Student: The target is a bacterial glutaredoxin family protein: MQLSFYYREECHLCDAMRKALVAFNRKKQPISWCEIDIDRSIELIRQYDVQVPVLRMGEEEICHHFFDEKSLLTALK

The starting nanobody, numbered sequentially along its chain, is: QVQLQESGGGLVQPGGSLRLSCAASGSTIEDYIVGWYRQPPGKQREWVATINSDGQTAYADSVKGRFAISRDNAKNTVYLQMNDLKPEDTAVYYCNAYLYRDRSWGQGTQVTVSS

Co-folded model of the target and the binder:
């Protein structure tokens, strides 16, 4: 399953979640993710504008607004 | 599966206050991230405030300094204290709870701010 990070520019919560993902990758265990700017698509805006940042694995949301390490560790098992 | 019920909405004059409640059942809410969202008449739903299981909070710019989100895990309830209410705060307010693979929305409570 592929990790996807949905974000938008000029978004403090998005910046914080990205930093947490980078730290998790460096300090806890290796992960990789695609970064998806929701403002590139009307369909993505409709789906995510009230929820960004969102971290997903496949079709399952791991967390939104705040990084949730416990949920990510559970999803990676 | 967590189930949510909002309450506390109503009609209030500009400058007034309301406290919304989001009562949870079916599961304890303490591990869930919980948010308030609102849908103004004829507009798309917008985010208002969020509180996570650790008690961290975040607010939309339009409500910062006027609204406060809190949780009381003993009562299995999340609150939104709304102060200095303005006509643009008029909307149906929804709470949402999420824990990995378990997402629920409440049915909404109407808030109307009018003189």
């Amino acid at each position: 399953m592929q990790l996807s990070f949905y974000y938008r520019e000029e978004c403090h919560l998005c910046d914080a979640m990205r930093k947490a993902l980078v730290a998790f990758n460096r300090k806890k265990q290796p992960i990789s993710w695609c970064e998806i700017d929701i403002d590139r698509s009307i369909e993505l805006i409709r789906q995510y504008d009230v929820q960004v940042p969102v971290l997903r694995m496949g079709e399952e949301e791991i967390c939104h607004h705040f990084f949730d390490e416990k949920s990510l560790l559970t999803a990676l098992k | 599966q967590v189930q949510l019920q909002e309450s506390g909405g109503g009609l209030v004059q500009p400058g007034g206050s309301l406290r919304l409640s989001c009562a949870a059942s079916g599961s304890t809410i303490e591990d869930y991230i919980v948010g308030w969202y609102r849908q103004p008449p004829g507009k798309q739903r917008e985010w208002v405030a969020t509180i996570n299981s650790d008690g961290q909070t975040a607010y939309a710019d339009s409500v910062k300094g006027r609204f406060a989100i809190s949780r009381d895990n003993a009562k299995n309830t999340v609150y939104l204290q709304m102060n200095d209410l303005k006509p643009e705060d008029t909307a149906v307010y929804y709470c949402n709870a999420y824990l990995y693979r378990d997402r629920s929305w409440g049915q909404g409570t109407q808030v109307t701010v009018s003189s």

How does it sit?

Tutor: The structures, and every verdict on binding, are computed rather than measured. The binder's Ile33 in CDR1 rests against target His64 and Phe66. In CDR2, Thr50, Asn52, Gln56 and Ala58 gather around that phenylalanine, with Thr50 hydrogen-bonding to target His65. Framework Tyr37 meets target Val50, and Trp47 meets target Leu13 and His65. In CDR3, Tyr98 and Arg103 engage target Glu61, while Tyr100 spans a target strand and helix.

Student: What does I33A+A58L+Y100Q do to the binder?

Tutor: It is expected to hurt, so the starting design stays. No reliable pose emerges. The replacements trim the contact with target His64 and Phe66, add bulk beside Leu13 and remove the ring lying on Ile62, Thr74 and Ala75. Any could be responsible.

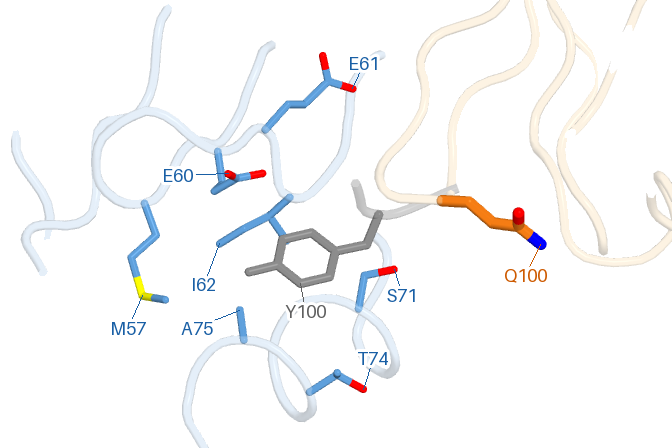
Y100Q is overlaid on the earlier pose near target Ile62, Thr74 and Ala75, with the old side chain gray, the new one orange and target residues blue. In every panel, a dashed line is a polar contact in that particular model; some don't hold up in repeat predictions, and the text doesn't count them.

Student: And I33T+Y98H?

Tutor: This is a far better predicted binder and becomes the best design so far. The smaller Thr33 leaves target Phe66 and only grazes His64. Binder His98 still lies against target Glu61 and His64, but lacks tyrosine's hydrogen bond to the Glu61 backbone. These losses don't explain the gain, and neither replacement can be credited alone.

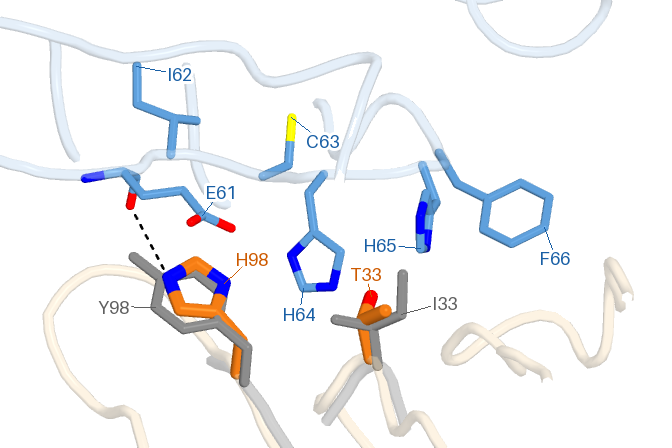
Y98H and I33T are shown with target Glu61, His64 and Phe66.

Student: What about N96H+H98K?

Tutor: It is predicted to be strongly deleterious. Binder Asn96 only brushes target His64, whereas His98 sits against both Glu61 and His64. Lysine might seem suited to a glutamate, but losing the ring or enlarging its neighbor may spoil the fit. The new contacts are uncertain.

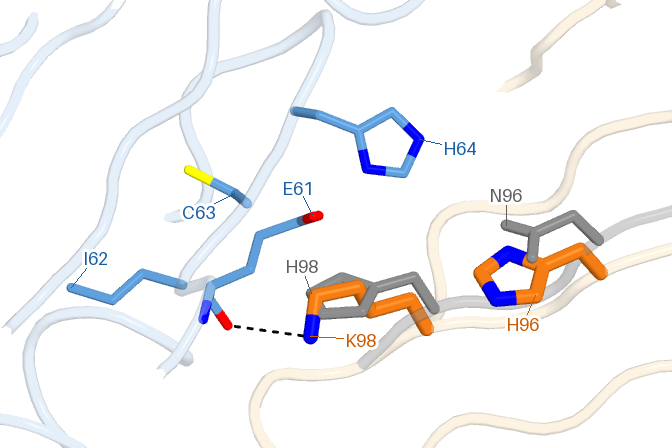
H98K and N96H appear beside target Glu61 and His64.

Student: How does Y100H fare?

Tutor: It is inferior by the score. Histidine keeps target Ser71 and Thr74 but loses Glu60, Ile62 and Ala75. Binder Arg101 gains a salt bridge to target Glu60, and Trp47 regains target Leu13, apparently without making up for tyrosine's broader coverage.

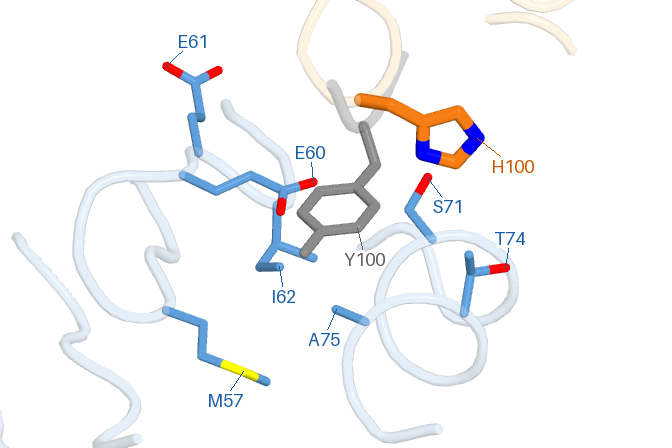
Y100H is shown among target Ile62, Ser71, Thr74 and Ala75.

Student: And Y100T+R103H?

Tutor: A much weaker binder is expected, with no dependable placement. Threonine probably cannot span strand and helix as binder Tyr100 does, though Arg103, which pairs with target Glu61, is also replaced.

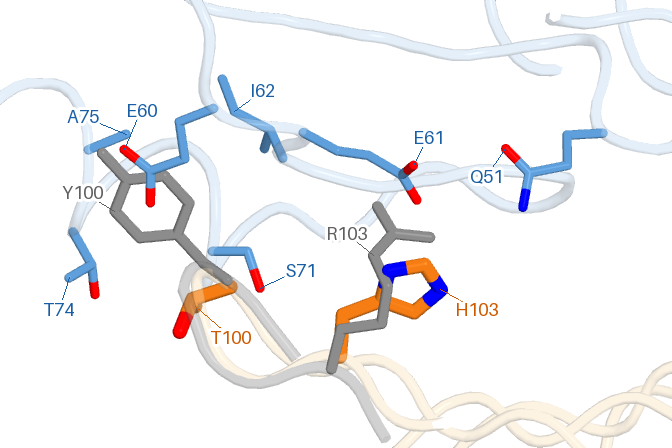
Y100T and R103H appear with target Glu61, Ile62 and Thr74.

Student: What happens with H98Y+Y100R+R101K?

Tutor: The variant is far inferior by the score, and its pose is unresolved. Binder Tyr98 is accommodated in the starting design, and Arg101 only skims target Glu60 and Glu61. That casts suspicion on putting a charged arginine against target Ile62 and Ala75, without isolating it.

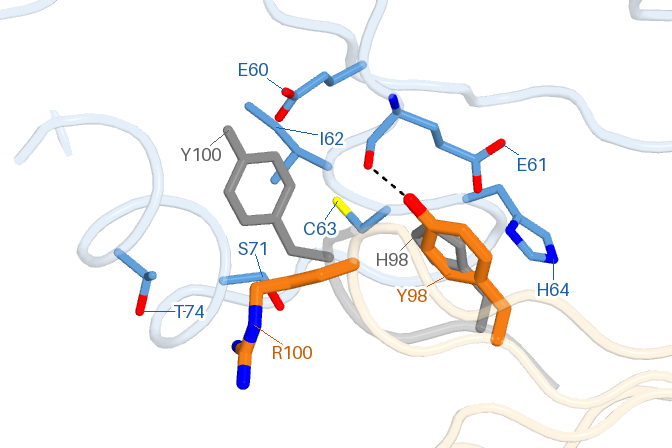
Y100R and H98Y are drawn with target Glu61, Ile62, His64 and Thr74.

Student: What about T33N?

Tutor: It is predicted to be beneficial and is carried forward. Where threonine hardly reaches target His64, asparagine's longer amide side chain hydrogen-bonds to it, plausibly explaining the gain. Binder Arg101 also forms a salt bridge with target Glu60.

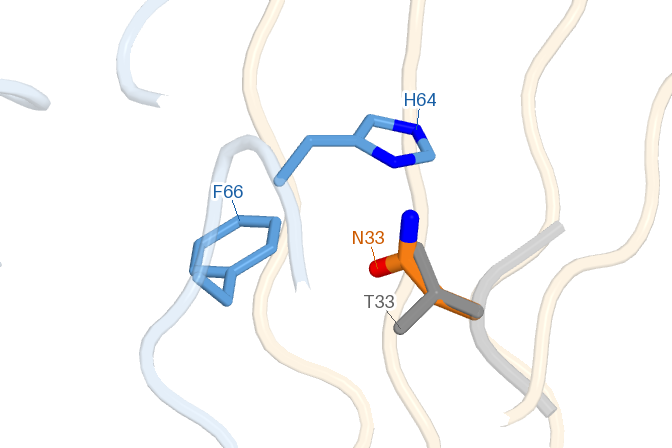
T33N is shown beside target His64 and Phe66.

Student: And T50L+R103K?

Tutor: This pair is expected to hurt greatly, and it yields no trustworthy pose. Lysine preserves the positive charge near target Glu61, but leucine lacks the hydroxyl that binder Thr50 can offer target His65, making it the likelier cause.

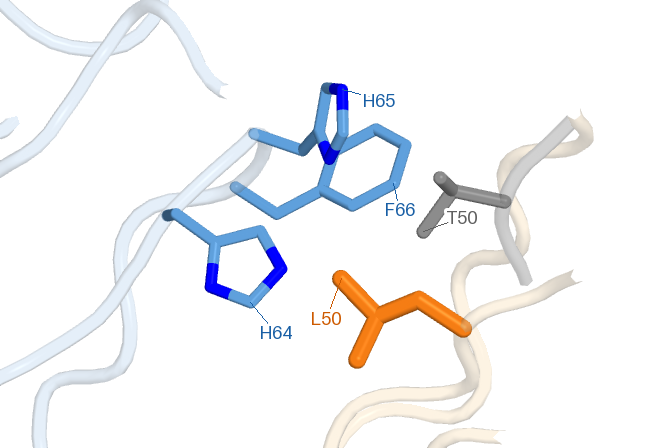
T50L appears with target His64, His65 and Phe66.

Student: What does R103N do?

Tutor: It gives a better predicted binder, now the best design so far. The salt bridge to target Glu61 disappears, and binder Asn103 makes no lasting contact. However, binder His98 now hydrogen-bonds to that glutamate, so perhaps removing arginine frees it for another partner.

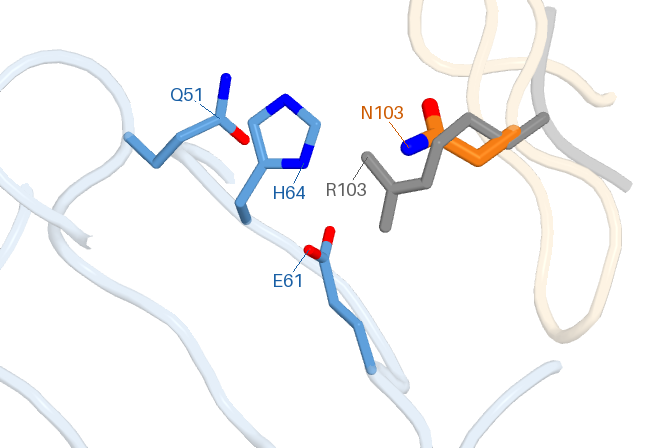
R103N is drawn with target Gln51, Glu61 and His64.

Student: How about N52I?

Tutor: It is a far poorer predicted binder, with no settled pose. Binder Asn52 rests on target Phe66. Although a hydrophobic residue might suit that ring, isoleucine branches near the backbone and may not fit the CDR2 loop.

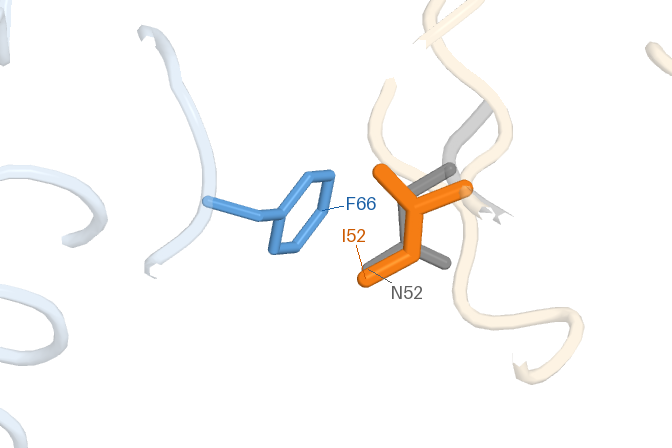
N52I is shown next to target Phe66.

Student: And N33H+T57M+A58M?

Tutor: The combination is predicted to be highly deleterious, leaving the placement uncertain. It replaces the amide bonded to target His64 and puts long methionines where binder Thr57 grazes target Phe66 and Ala58 fits against target Leu13 and Phe66. Crowding is plausible, but the causes can't be separated.

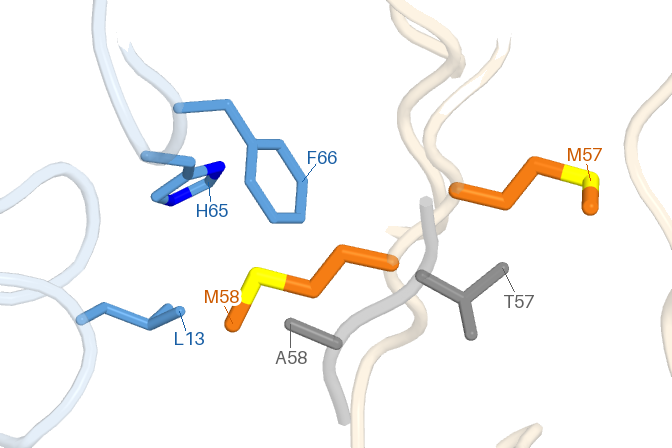
A58M and T57M appear near target Leu13, His65 and Phe66.

Student: What about N33W?

Tutor: Expect a much weaker binder. No reliable pose shows the new contacts, but the indole is probably too large for the spot where binder Asn33 hydrogen-bonds to target His64.

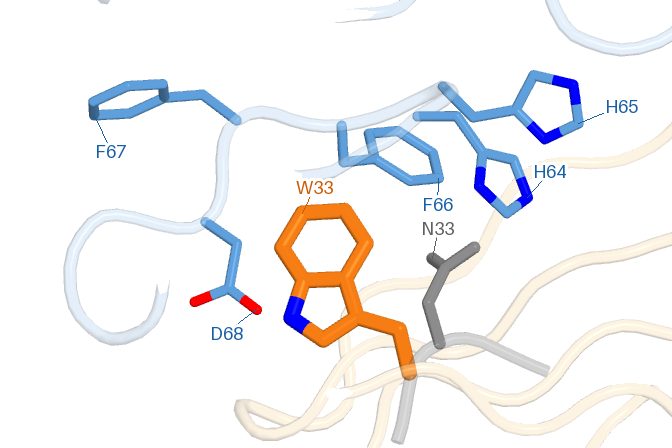
N33W is shown with target His64, Phe66 and Asp68.

Student: How does T50V+A58E+H98N fare?

Tutor: By the score it is far inferior, and it cannot be placed with confidence. It alters the binder's hydrogen-bond partners for target His65 and Glu61, and brings a charge beside the target's hydrophobic Leu13 and Phe66. Each could contribute.

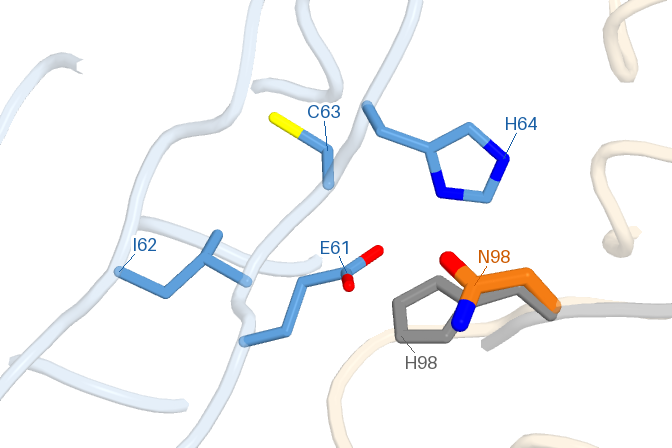
H98N is overlaid on the earlier pose beside target Glu61, Ile62 and His64.

Student: And D31E+H98Q+L99K?

Tutor: This variant is expected to be a stronger binder, and all three replacements are kept. Binder Glu31 forms a salt bridge with target Lys70, where the shorter aspartate has no stable contact. Binder Gln98 stays against target Glu61 and His64 and hydrogen-bonds to the backbone of Glu61 and Ile62, a natural role for an amide beside a strand. Lys99 gives up leucine's faint contact with target Asp68 and Ser71. Elsewhere, binder Tyr37 settles against target Gln51, and Tyr100 loses a hydrogen bond to target Glu60. The new polar contacts may drive the gain, but no replacement is isolated.

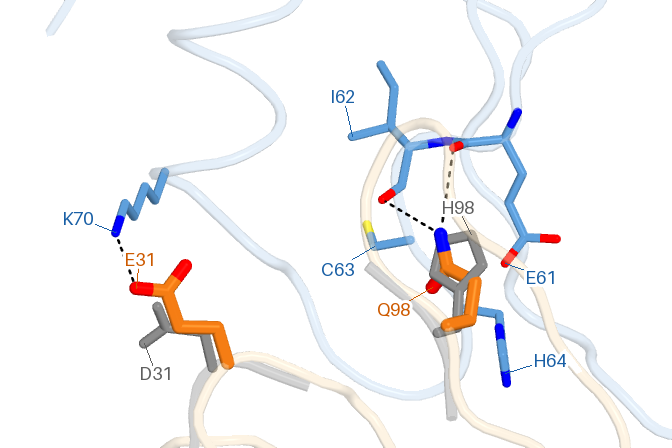
H98Q and D31E are drawn with target Glu61, Ile62, His64 and Lys70.

Student: What does T50V do alone?

Tutor: It is expected to hurt greatly. Valine has nearly threonine's shape and still touches target His65 and Phe66, but the hydrogen bond to His65 is gone. Binder Asn33 also loses its bond to target His64, and Tyr37 its hold on target Gln51, although Tyr100 regains its bond to target Glu60. The hydroxyl therefore seems to help align the wider interface.

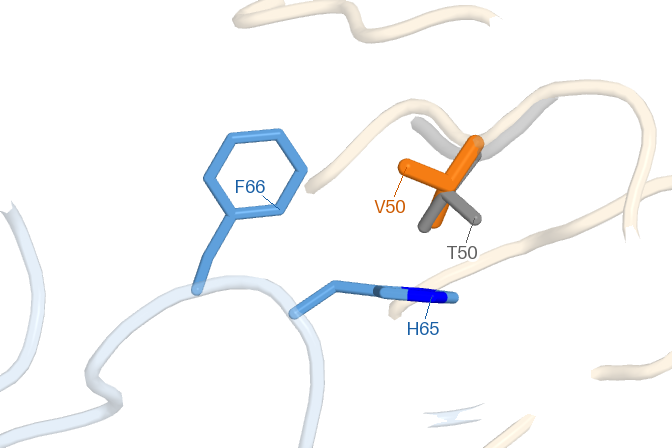
T50V appears beside target His65 and Phe66.

Student: And A58G+Y100D?

Tutor: That is a far poorer predicted binder, without a clear pose. Glycine removes the methyl touching target Leu13 and Phe66, while aspartate puts a short, charged group in place of the ring covering target Ile62 and Ala75. Both probably sacrifice nonpolar contact.

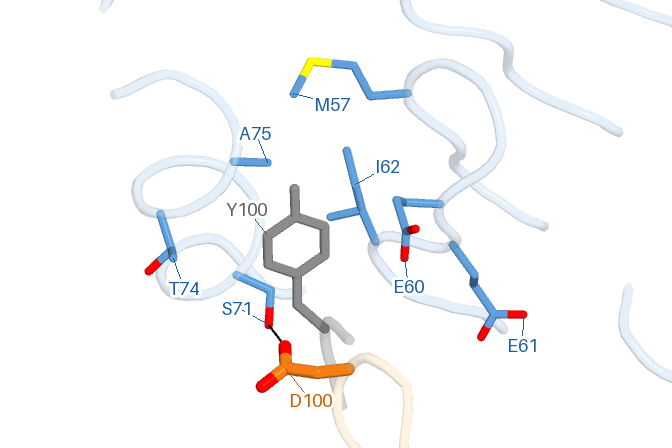
Y100D is shown among target Glu60, Ile62, Thr74 and Ala75.

Student: What about T50M?

Tutor: It is predicted to be strongly deleterious, and its contacts are unresolved. Like valine and leucine, methionine has no hydroxyl for target His65, and its length may also crowd target Phe66.

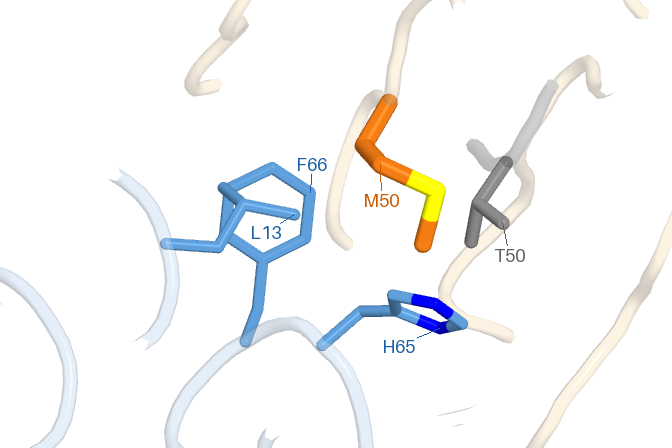
T50M is drawn with target Leu13, His65 and Phe66.

Student: Which design is best overall?

Tutor: The one carrying D31E+I33N+Y98Q+L99K+R103N, a far better predicted binder than the start, with a confidently modelled interface: QVQLQESGGGLVQPGGSLRLSCAASGSTIEEYNVGWYRQPPGKQREWVATINSDGQTAYADSVKGRFAISRDNAKNTVYLQMNDLKPEDTAVYYCNAQKYRDNSWGQGTQVTVSS

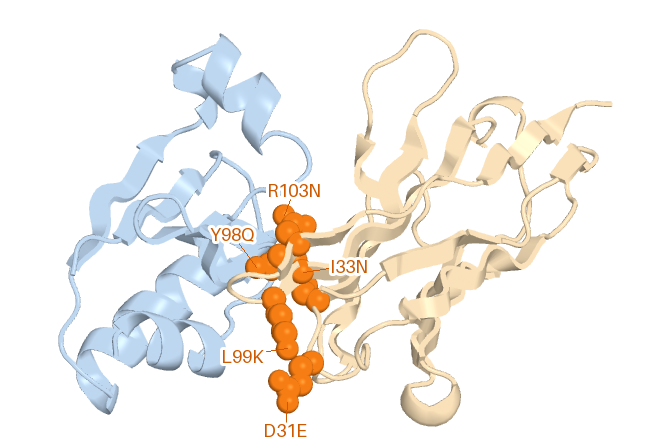
The final complex shows the target in pale blue and the binder in pale orange, with side chains that differ from the start as orange spheres.

Student: So what does this target want from a binder?

Tutor: The predictions favor well-fitted polar partners along the target's Glu61 to His65 stretch. On the binder, that means Thr50's hydroxyl for His65, Asn33's amide for His64 and Gln98's amide for the strand backbone. They also favor a broad aromatic, binder Tyr100, across target Ile62 and the neighboring helix. The binder's Asn52, Gln56 and small Ala58 surround target Phe66, framework Tyr37 and Trp47 cover target Val50, and Glu31 pairs with target Lys70. Evidence for binder Glu31, Ala58 and Gln98 comes only from combined replacements.

The predictions argue against a nonpolar residue at binder position 50, isoleucine at 52, great bulk at 33 and smaller side chains at 100. At 103 they prefer asparagine to arginine, despite the lost salt bridge.